Q: The target is a plasmid stabilization protein from the Patescibacteria group.

Target sequence: MQIDPDVFKTLRKIPRYDAEALLAVVRLLPADPYFGDIQKMKGEENTWRRRVGAYRIFYKIKVAEKVLLVFRVERRTSKMY

Starting antibody Fv, with heavy (HC) and light (LC) chains each numbered sequentially: VH: QVQLQESGPGLVKPSETLSLTCTVSGFSVSDYELHWVRQAPGKGLEWLGVINDDGDTKYNTPFTSRLTISVDTSKNQFSLKLSSVTAADTAVYYCARVDFTEFDHWGQGTLVTVSS VL: EIVLTQSPDFQSVTPKEKVTITCRASQSVAKLLHWYQQKPDQSPKLLIKHASTLQSGIPSRFSGSGSGTDFTLTINSLEAEDAATYYCQQGLKKPVTFGQGTKLEIK

Predicted structure:
Amino acid sequence: MQIDPDVFKTLRKIPRYDAEALLAVVRLLPADPYFGDIQKMKGEENTWRRRVGAYRIFYKIKVAEKVLLVFRVERRTSKMY
Amino acid sequence: QVQLQESGPGLVKPSETLSLTCTVSGFSVSDYELHWVRQAPGKGLEWLGVINDDGDTKYNTPFTSRLTISVDTSKNQFSLKLSSVTAADTAVYYCARVDFTEFDHWGQGTLVTVSS
Amino acid sequence: EIVLTQSPDFQSVTPKEKVTITCRASQSVAKLLHWYQQKPDQSPKLLIKHASTLQSGIPSRFSGSGSGTDFTLTINSLEAEDAATYYCQQGLKKPVTFGQGTKLEIK
């Protein structure tokens, strides 16, 4: 599993306990990438969005390379952190 | 101040549709996950479903054929419809808000009795 | 579906004693485990989020611990007002699931 540096930049801007819990979810993705509250991104190759409460985790699965890349985390509300 | 309040008929006949509305204040229905949870008398909490901030819905497996959750952003309300009810659907119905994955605010609950 | 099993189902306790309630998940929920208190004829109230974070306005005698599959709610020095039913809830996966509840009564 690979994590884009922009993800860590986002995690530093949200409440610490939310960031820790969200990272725990990210670490479970390689074991369970296709189940749960997910949506395949239209127009993107093997790219997925996982919803966890108000947060979205975006990841790409490169099957041939056996890599899961987490490249974005978003919060859908406009709350400042 | 964050508040949620359930409203609707307290008595529903078998085979009919249970319909409830949750009116919210202190936040916009478009900013949070909005859930319905019920509790049969003397029993535990049972999750029914959610409408997400983007309008997408997920329902608990036993209810997928009977449950509809919808939102009215202009009234700052969301609603539940449960079709073909039986006595087993008698419960207190709660609307609740999720911030991350926890229910941080709950309505007061409304008892719905399914009886002839 | 992630099943949450609480222990005990019921406990009668003396004021000022320490109470421990456990919640076991059928698979890892990381730290996405939350605790609620429900008094008779009231809606549930969030006590602890993310296994160990005390919700604002909740007395410091409440604490939580755990990660993965095994979680504990502790009440240090029980008060009469703590007589209630307590539920754990996981937020990792849909469907959202609750434990069966633990009823505390005061002797």

A: All structures and binding effects here are computed, not measured, and may be mistaken.

Q: What does HC Y32W do?

A: It is predicted to diminish binding. HC Tyr32 only grazes target Lys79, and with tryptophan the complex cannot be placed reliably. The larger ring may not fit.

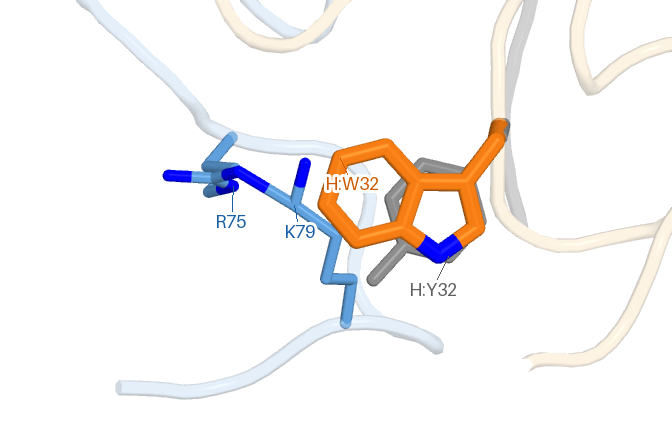
HC Y32W near target Arg75 and Lys79, with the old side chain gray, the new one orange and target residues blue. Here and below, any dashes link polar atoms that lie close in one sampled model; the description keeps to bonds found in a majority of the models.

Q: How about HC K58H?

A: Predicted binding is about the same. HC Lys58 rests against target Asp37, while histidine just brushes Asp37 and Arg51. The start remains the working design.

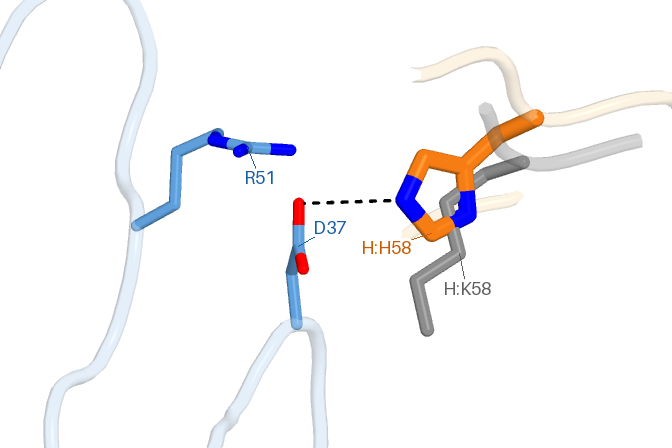
HC K58H with target Asp37 and Arg51.

Q: And HC K58N?

A: Again, expected affinity hardly moves, and the swap is left out. Asparagine has no lasting target contact, which suggests that the lysine's contact with Asp37 contributes little.

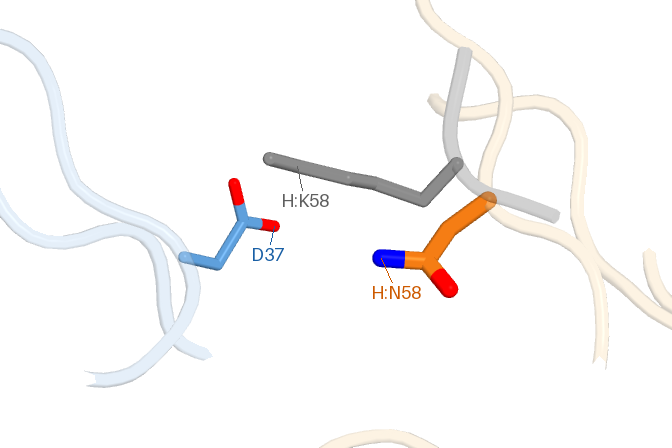
HC K58N beside target Asp37.

Q: What if HC E33W comes with LC K93R?

A: That candidate is a poorer predicted binder. Originally, HC Glu33 hydrogen-bonds to the backbone of target Gly53, and LC Lys93 forms a salt bridge with target Asp32. The pair yields no dependable structure, so neither swap can be singled out.

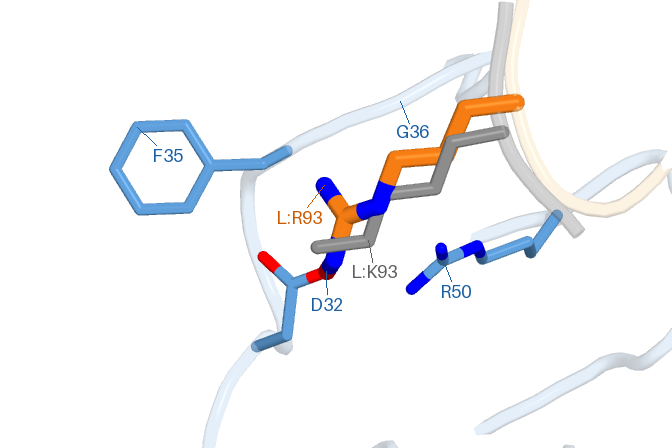
LC K93R among target Asp32, Phe35, Gly36 and Arg50.

Q: What happens with HC N52L?

A: Modelled binding is essentially unchanged. Leucine lies against target Arg51, as asparagine does. LC Ala30 gains contact with target Leu28, while LC Lys94 loses its salt bridge to target Asp37. The working design stays as it is.

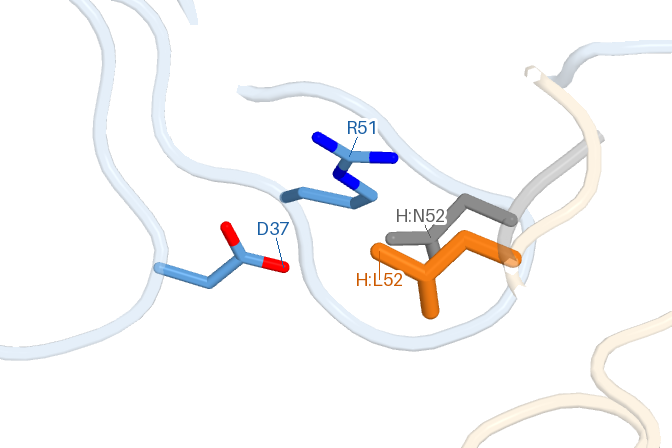
HC N52L with target Asp37 and Arg51.

Q: And HC D31N together with HC D53N?

A: Expected affinity stays level, so neither is kept. HC Asp31 skims target Thr77, whereas Asn31 makes a backbone hydrogen bond to target Arg75. HC position 53 trades its salt bridge with target Arg56 for hydrogen bonds to Arg56 and the Arg76 backbone. HC Asp54 takes over that salt bridge, perhaps compensating.

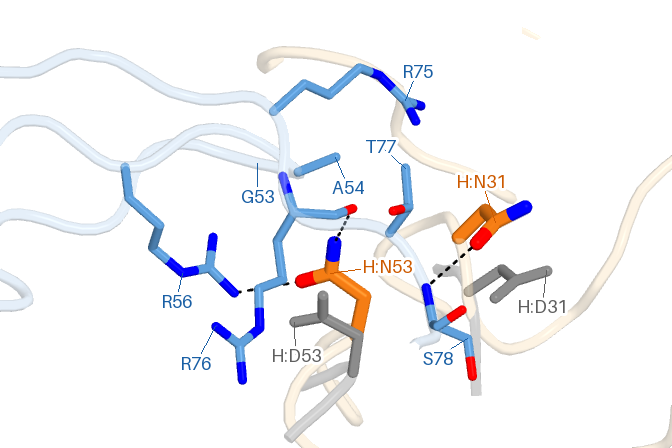
HC D31N and D53N near target Arg56, Arg75, Arg76 and Thr77.

Q: How does HC N52Q with LC K93D fare?

A: It is predicted to boost binding and becomes the working design. HC Gln52, longer than asparagine, keeps the contact with target Arg51 and adds a hydrogen bond to it. LC position 93 gives up its salt bridge with target Asp32 to lie against Phe35. LC Gln27 also reaches Phe35, and LC Ala30 meets target Leu28, although LC Lys94 loses its bridge to target Asp37. Either swap could be responsible.

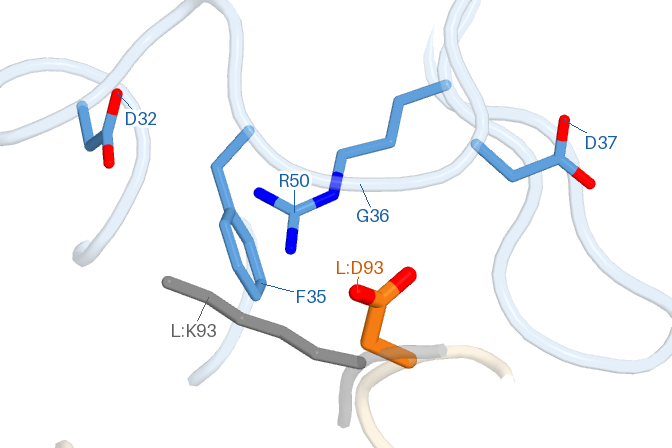
LC K93D near target Asp32, Phe35 and Asp37.

Q: What does HC F100Q do?

A: This candidate is far less likely to bind, by the model. HC Phe100 nestles among target Asp18, Ala21, Leu22, Val52 and Tyr55, a largely nonpolar patch where helix meets strands. Glutamine gives no reliable complex, probably because a flexible, polar side chain cannot replace the ring.

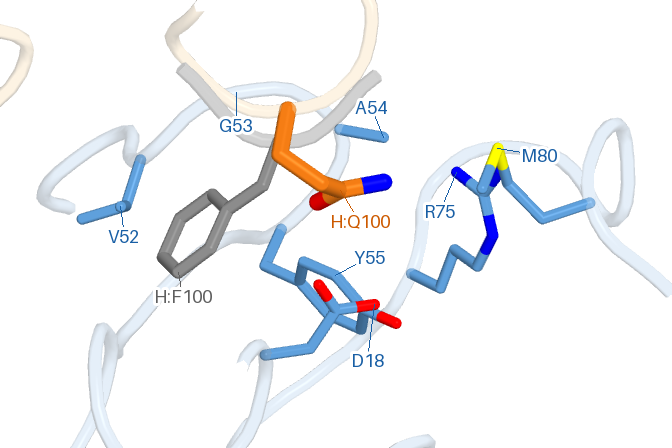
HC F100Q with target Asp18, Val52 and Tyr55.

Q: And HC F100Y?

A: It is expected to reduce affinity sharply, and its placement is also uncertain. Tyrosine adds only a hydroxyl, so the site around HC Phe100 may lack either room or a hydrogen-bond partner for it.

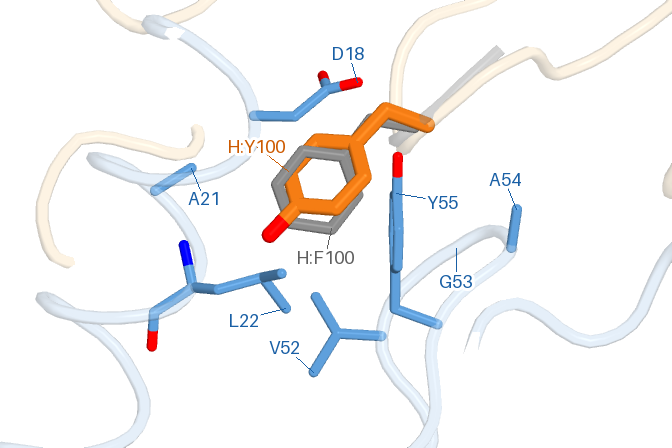
HC F100Y among target Ala21, Leu22, Val52 and Tyr55.

Q: What about HC D99Q?

A: The candidate is predicted to bind more weakly. HC Asp99 forms a salt bridge with target Arg75, despite sitting near the like-charged Asp18. Glutamine only brushes those residues and Ala54, and HC Asp56 loses its bridge to target Arg51. The aspartate's attraction seems to outweigh its repulsion.

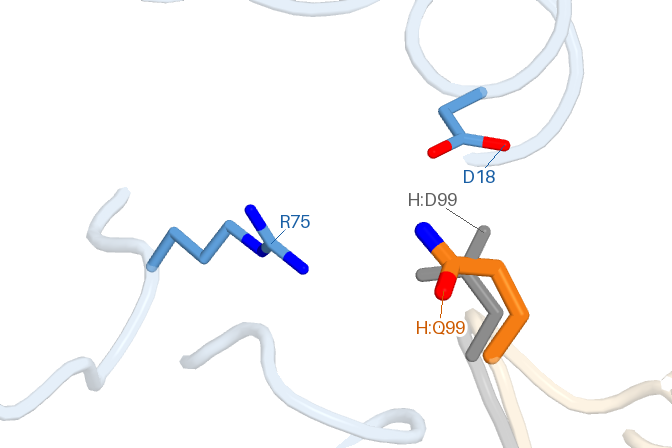
HC D99Q with target Asp18 and Arg75.

Q: How does LC L32Y turn out?

A: It makes a much poorer predicted binder. LC Leu32 sits against Val25 on the target helix, and with tyrosine no trustworthy arrangement emerges. The ring is plausibly too bulky there.

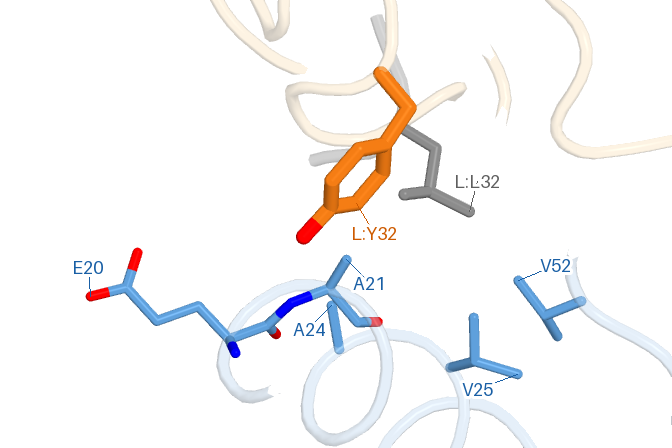
LC L32Y near target Ala21, Ala24 and Val25.

Q: What happens with HC E33L?

A: It is expected to enhance affinity and joins the working design. HC Glu33 touches target Gly53, while leucine covers both Gly53 and Ala54, small residues that may suit a nonpolar partner. HC Asp31 and Asp99 gain backbone hydrogen bonds to target Thr77 and Arg75, respectively, and HC Tyr32 settles against target Lys79. The gain comes despite losing HC Gln52's hydrogen bond to target Arg51 and a salt bridge from HC Lys58 to target Asp37.

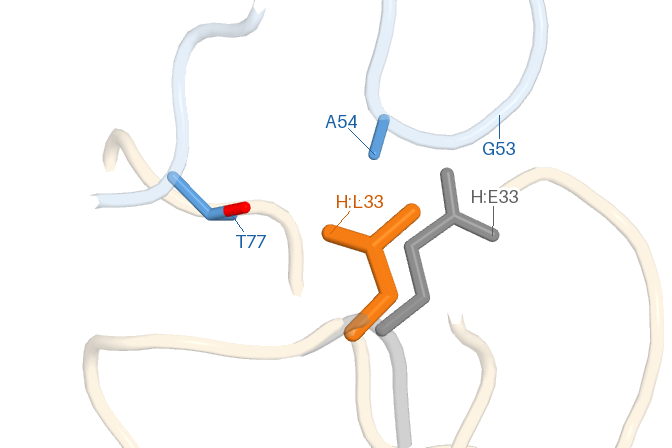
HC E33L with target Gly53, Ala54 and Thr77.

Q: And LC T53R with LC D93T?

A: Together they are predicted to diminish binding. LC position 53 still touches target Tyr17, and position 93 still touches target Phe35. LC Ala30 loses target Val25, but the HC gains polar contacts, so the contacts offer no clear explanation.

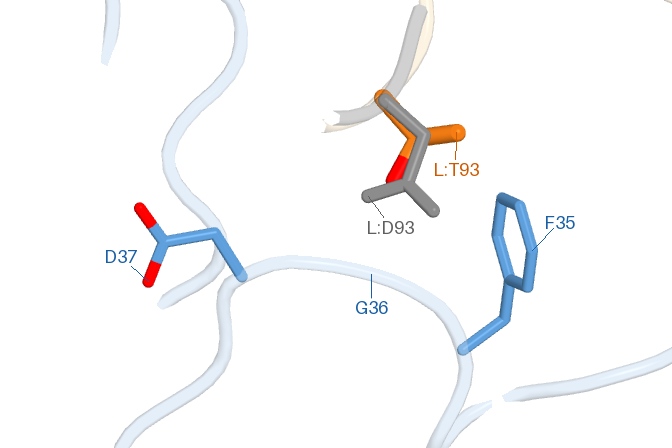
LC D93T beside target Phe35, Gly36 and Asp37.

Q: What does LC L32V do?

A: The candidate is predicted to bind far more weakly. Valine, shorter than leucine, scarcely reaches target Val25, and LC Lys49 loses contact with target Tyr17. Taken with the tyrosine result, this suggests that the position needs leucine's size and shape.

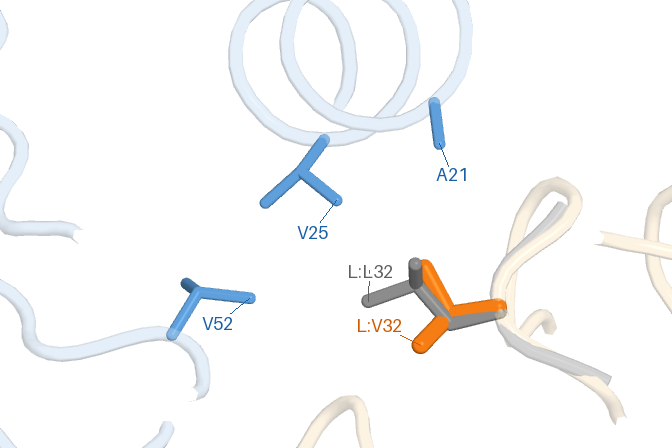
LC L32V with target Ala21, Val25 and Val52.

Q: How about LC K31L?

A: It gives a better predicted binder and is carried forward. LC Lys31 only grazes target Ala24, whereas leucine lies against Ala21 and Ala24. Their methyl groups form a nonpolar helix surface that likely favors a hydrophobic neighbor.

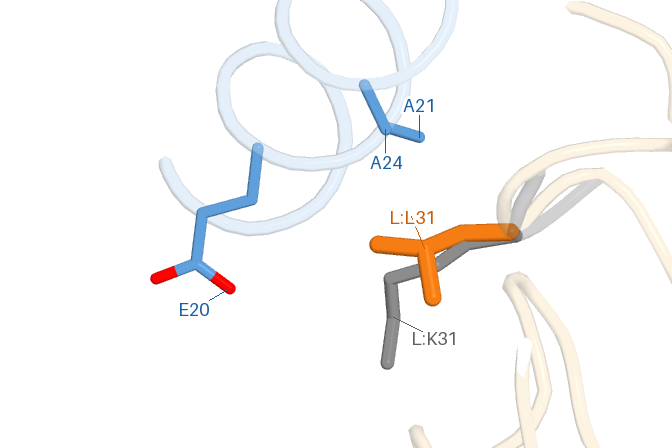
LC K31L near target Glu20, Ala21 and Ala24.

Q: And HC L33Q with LC D93F?

A: The pair is expected to reduce affinity greatly. HC Leu33 contacts target Gly53, Ala54 and Thr77, while glutamine keeps only Gly53, hydrogen-bonding to its backbone. LC Phe93 retains target Phe35 and adds Gly36. Hydrogen bonds from HC Asp99 to target Arg75 and from LC His50 to target Asp18 disappear. Losing the leucine is a plausible cause, but the effects of the swaps cannot be separated.

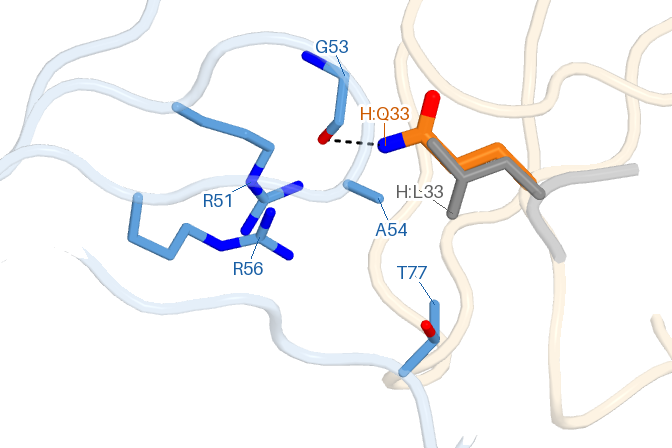
HC L33Q near target Gly53, Ala54 and Thr77.

Q: Which candidate ranks highest overall?

A: The one carrying HC E33L, HC N52Q, LC K31L and LC K93D. It is predicted to bind far more tightly than the start, and its interface is modelled with confidence.

Its sequence: VH: QVQLQESGPGLVKPSETLSLTCTVSGFSVSDYLLHWVRQAPGKGLEWLGVIQDDGDTKYNTPFTSRLTISVDTSKNQFSLKLSSVTAADTAVYYCARVDFTEFDHWGQGTLVTVSS VL: EIVLTQSPDFQSVTPKEKVTITCRASQSVALLLHWYQQKPDQSPKLLIKHASTLQSGIPSRFSGSGSGTDFTLTINSLEAEDAATYYCQQGLDKPVTFGQGTKLEIK

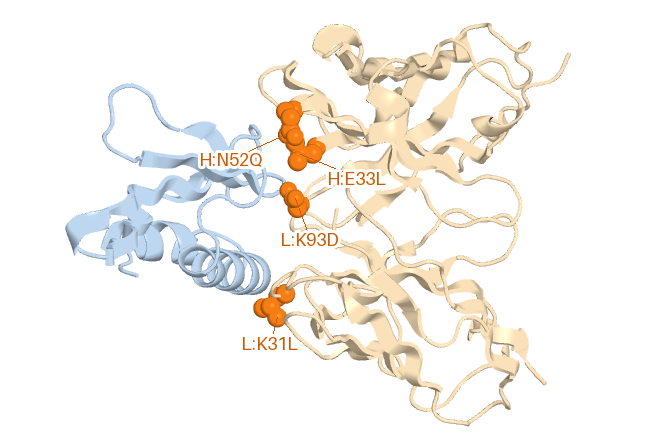
The whole final complex, with the target pale blue, the binder pale orange and side chains that differ from the start as orange spheres.

Q: What does this target want from a binder?

A: The predictions favor closely fitted nonpolar side chains: HC Phe100 against target Leu22, Val52 and Tyr55, HC Leu33 over target Gly53 and Ala54, and LC Leu31 and Leu32 along the target helix at Ala21, Ala24 and Val25.

Around these, acidic residues meet the target's basic ones. HC Asp99 pairs with Arg75 and Lys79, and HC Asp54 and Asp56 pair with Arg51, while the charge on HC Asp53 appears replaceable. HC Gln52 by target Arg51 and LC Asp93 by target Phe35 are supported only as a pair, and HC position 58 tolerates histidine or asparagine.

The predictions argue against adding polarity at HC 100, neutralizing HC 99, enlarging HC 32 to tryptophan, or replacing LC Leu32 with the smaller valine or the larger tyrosine.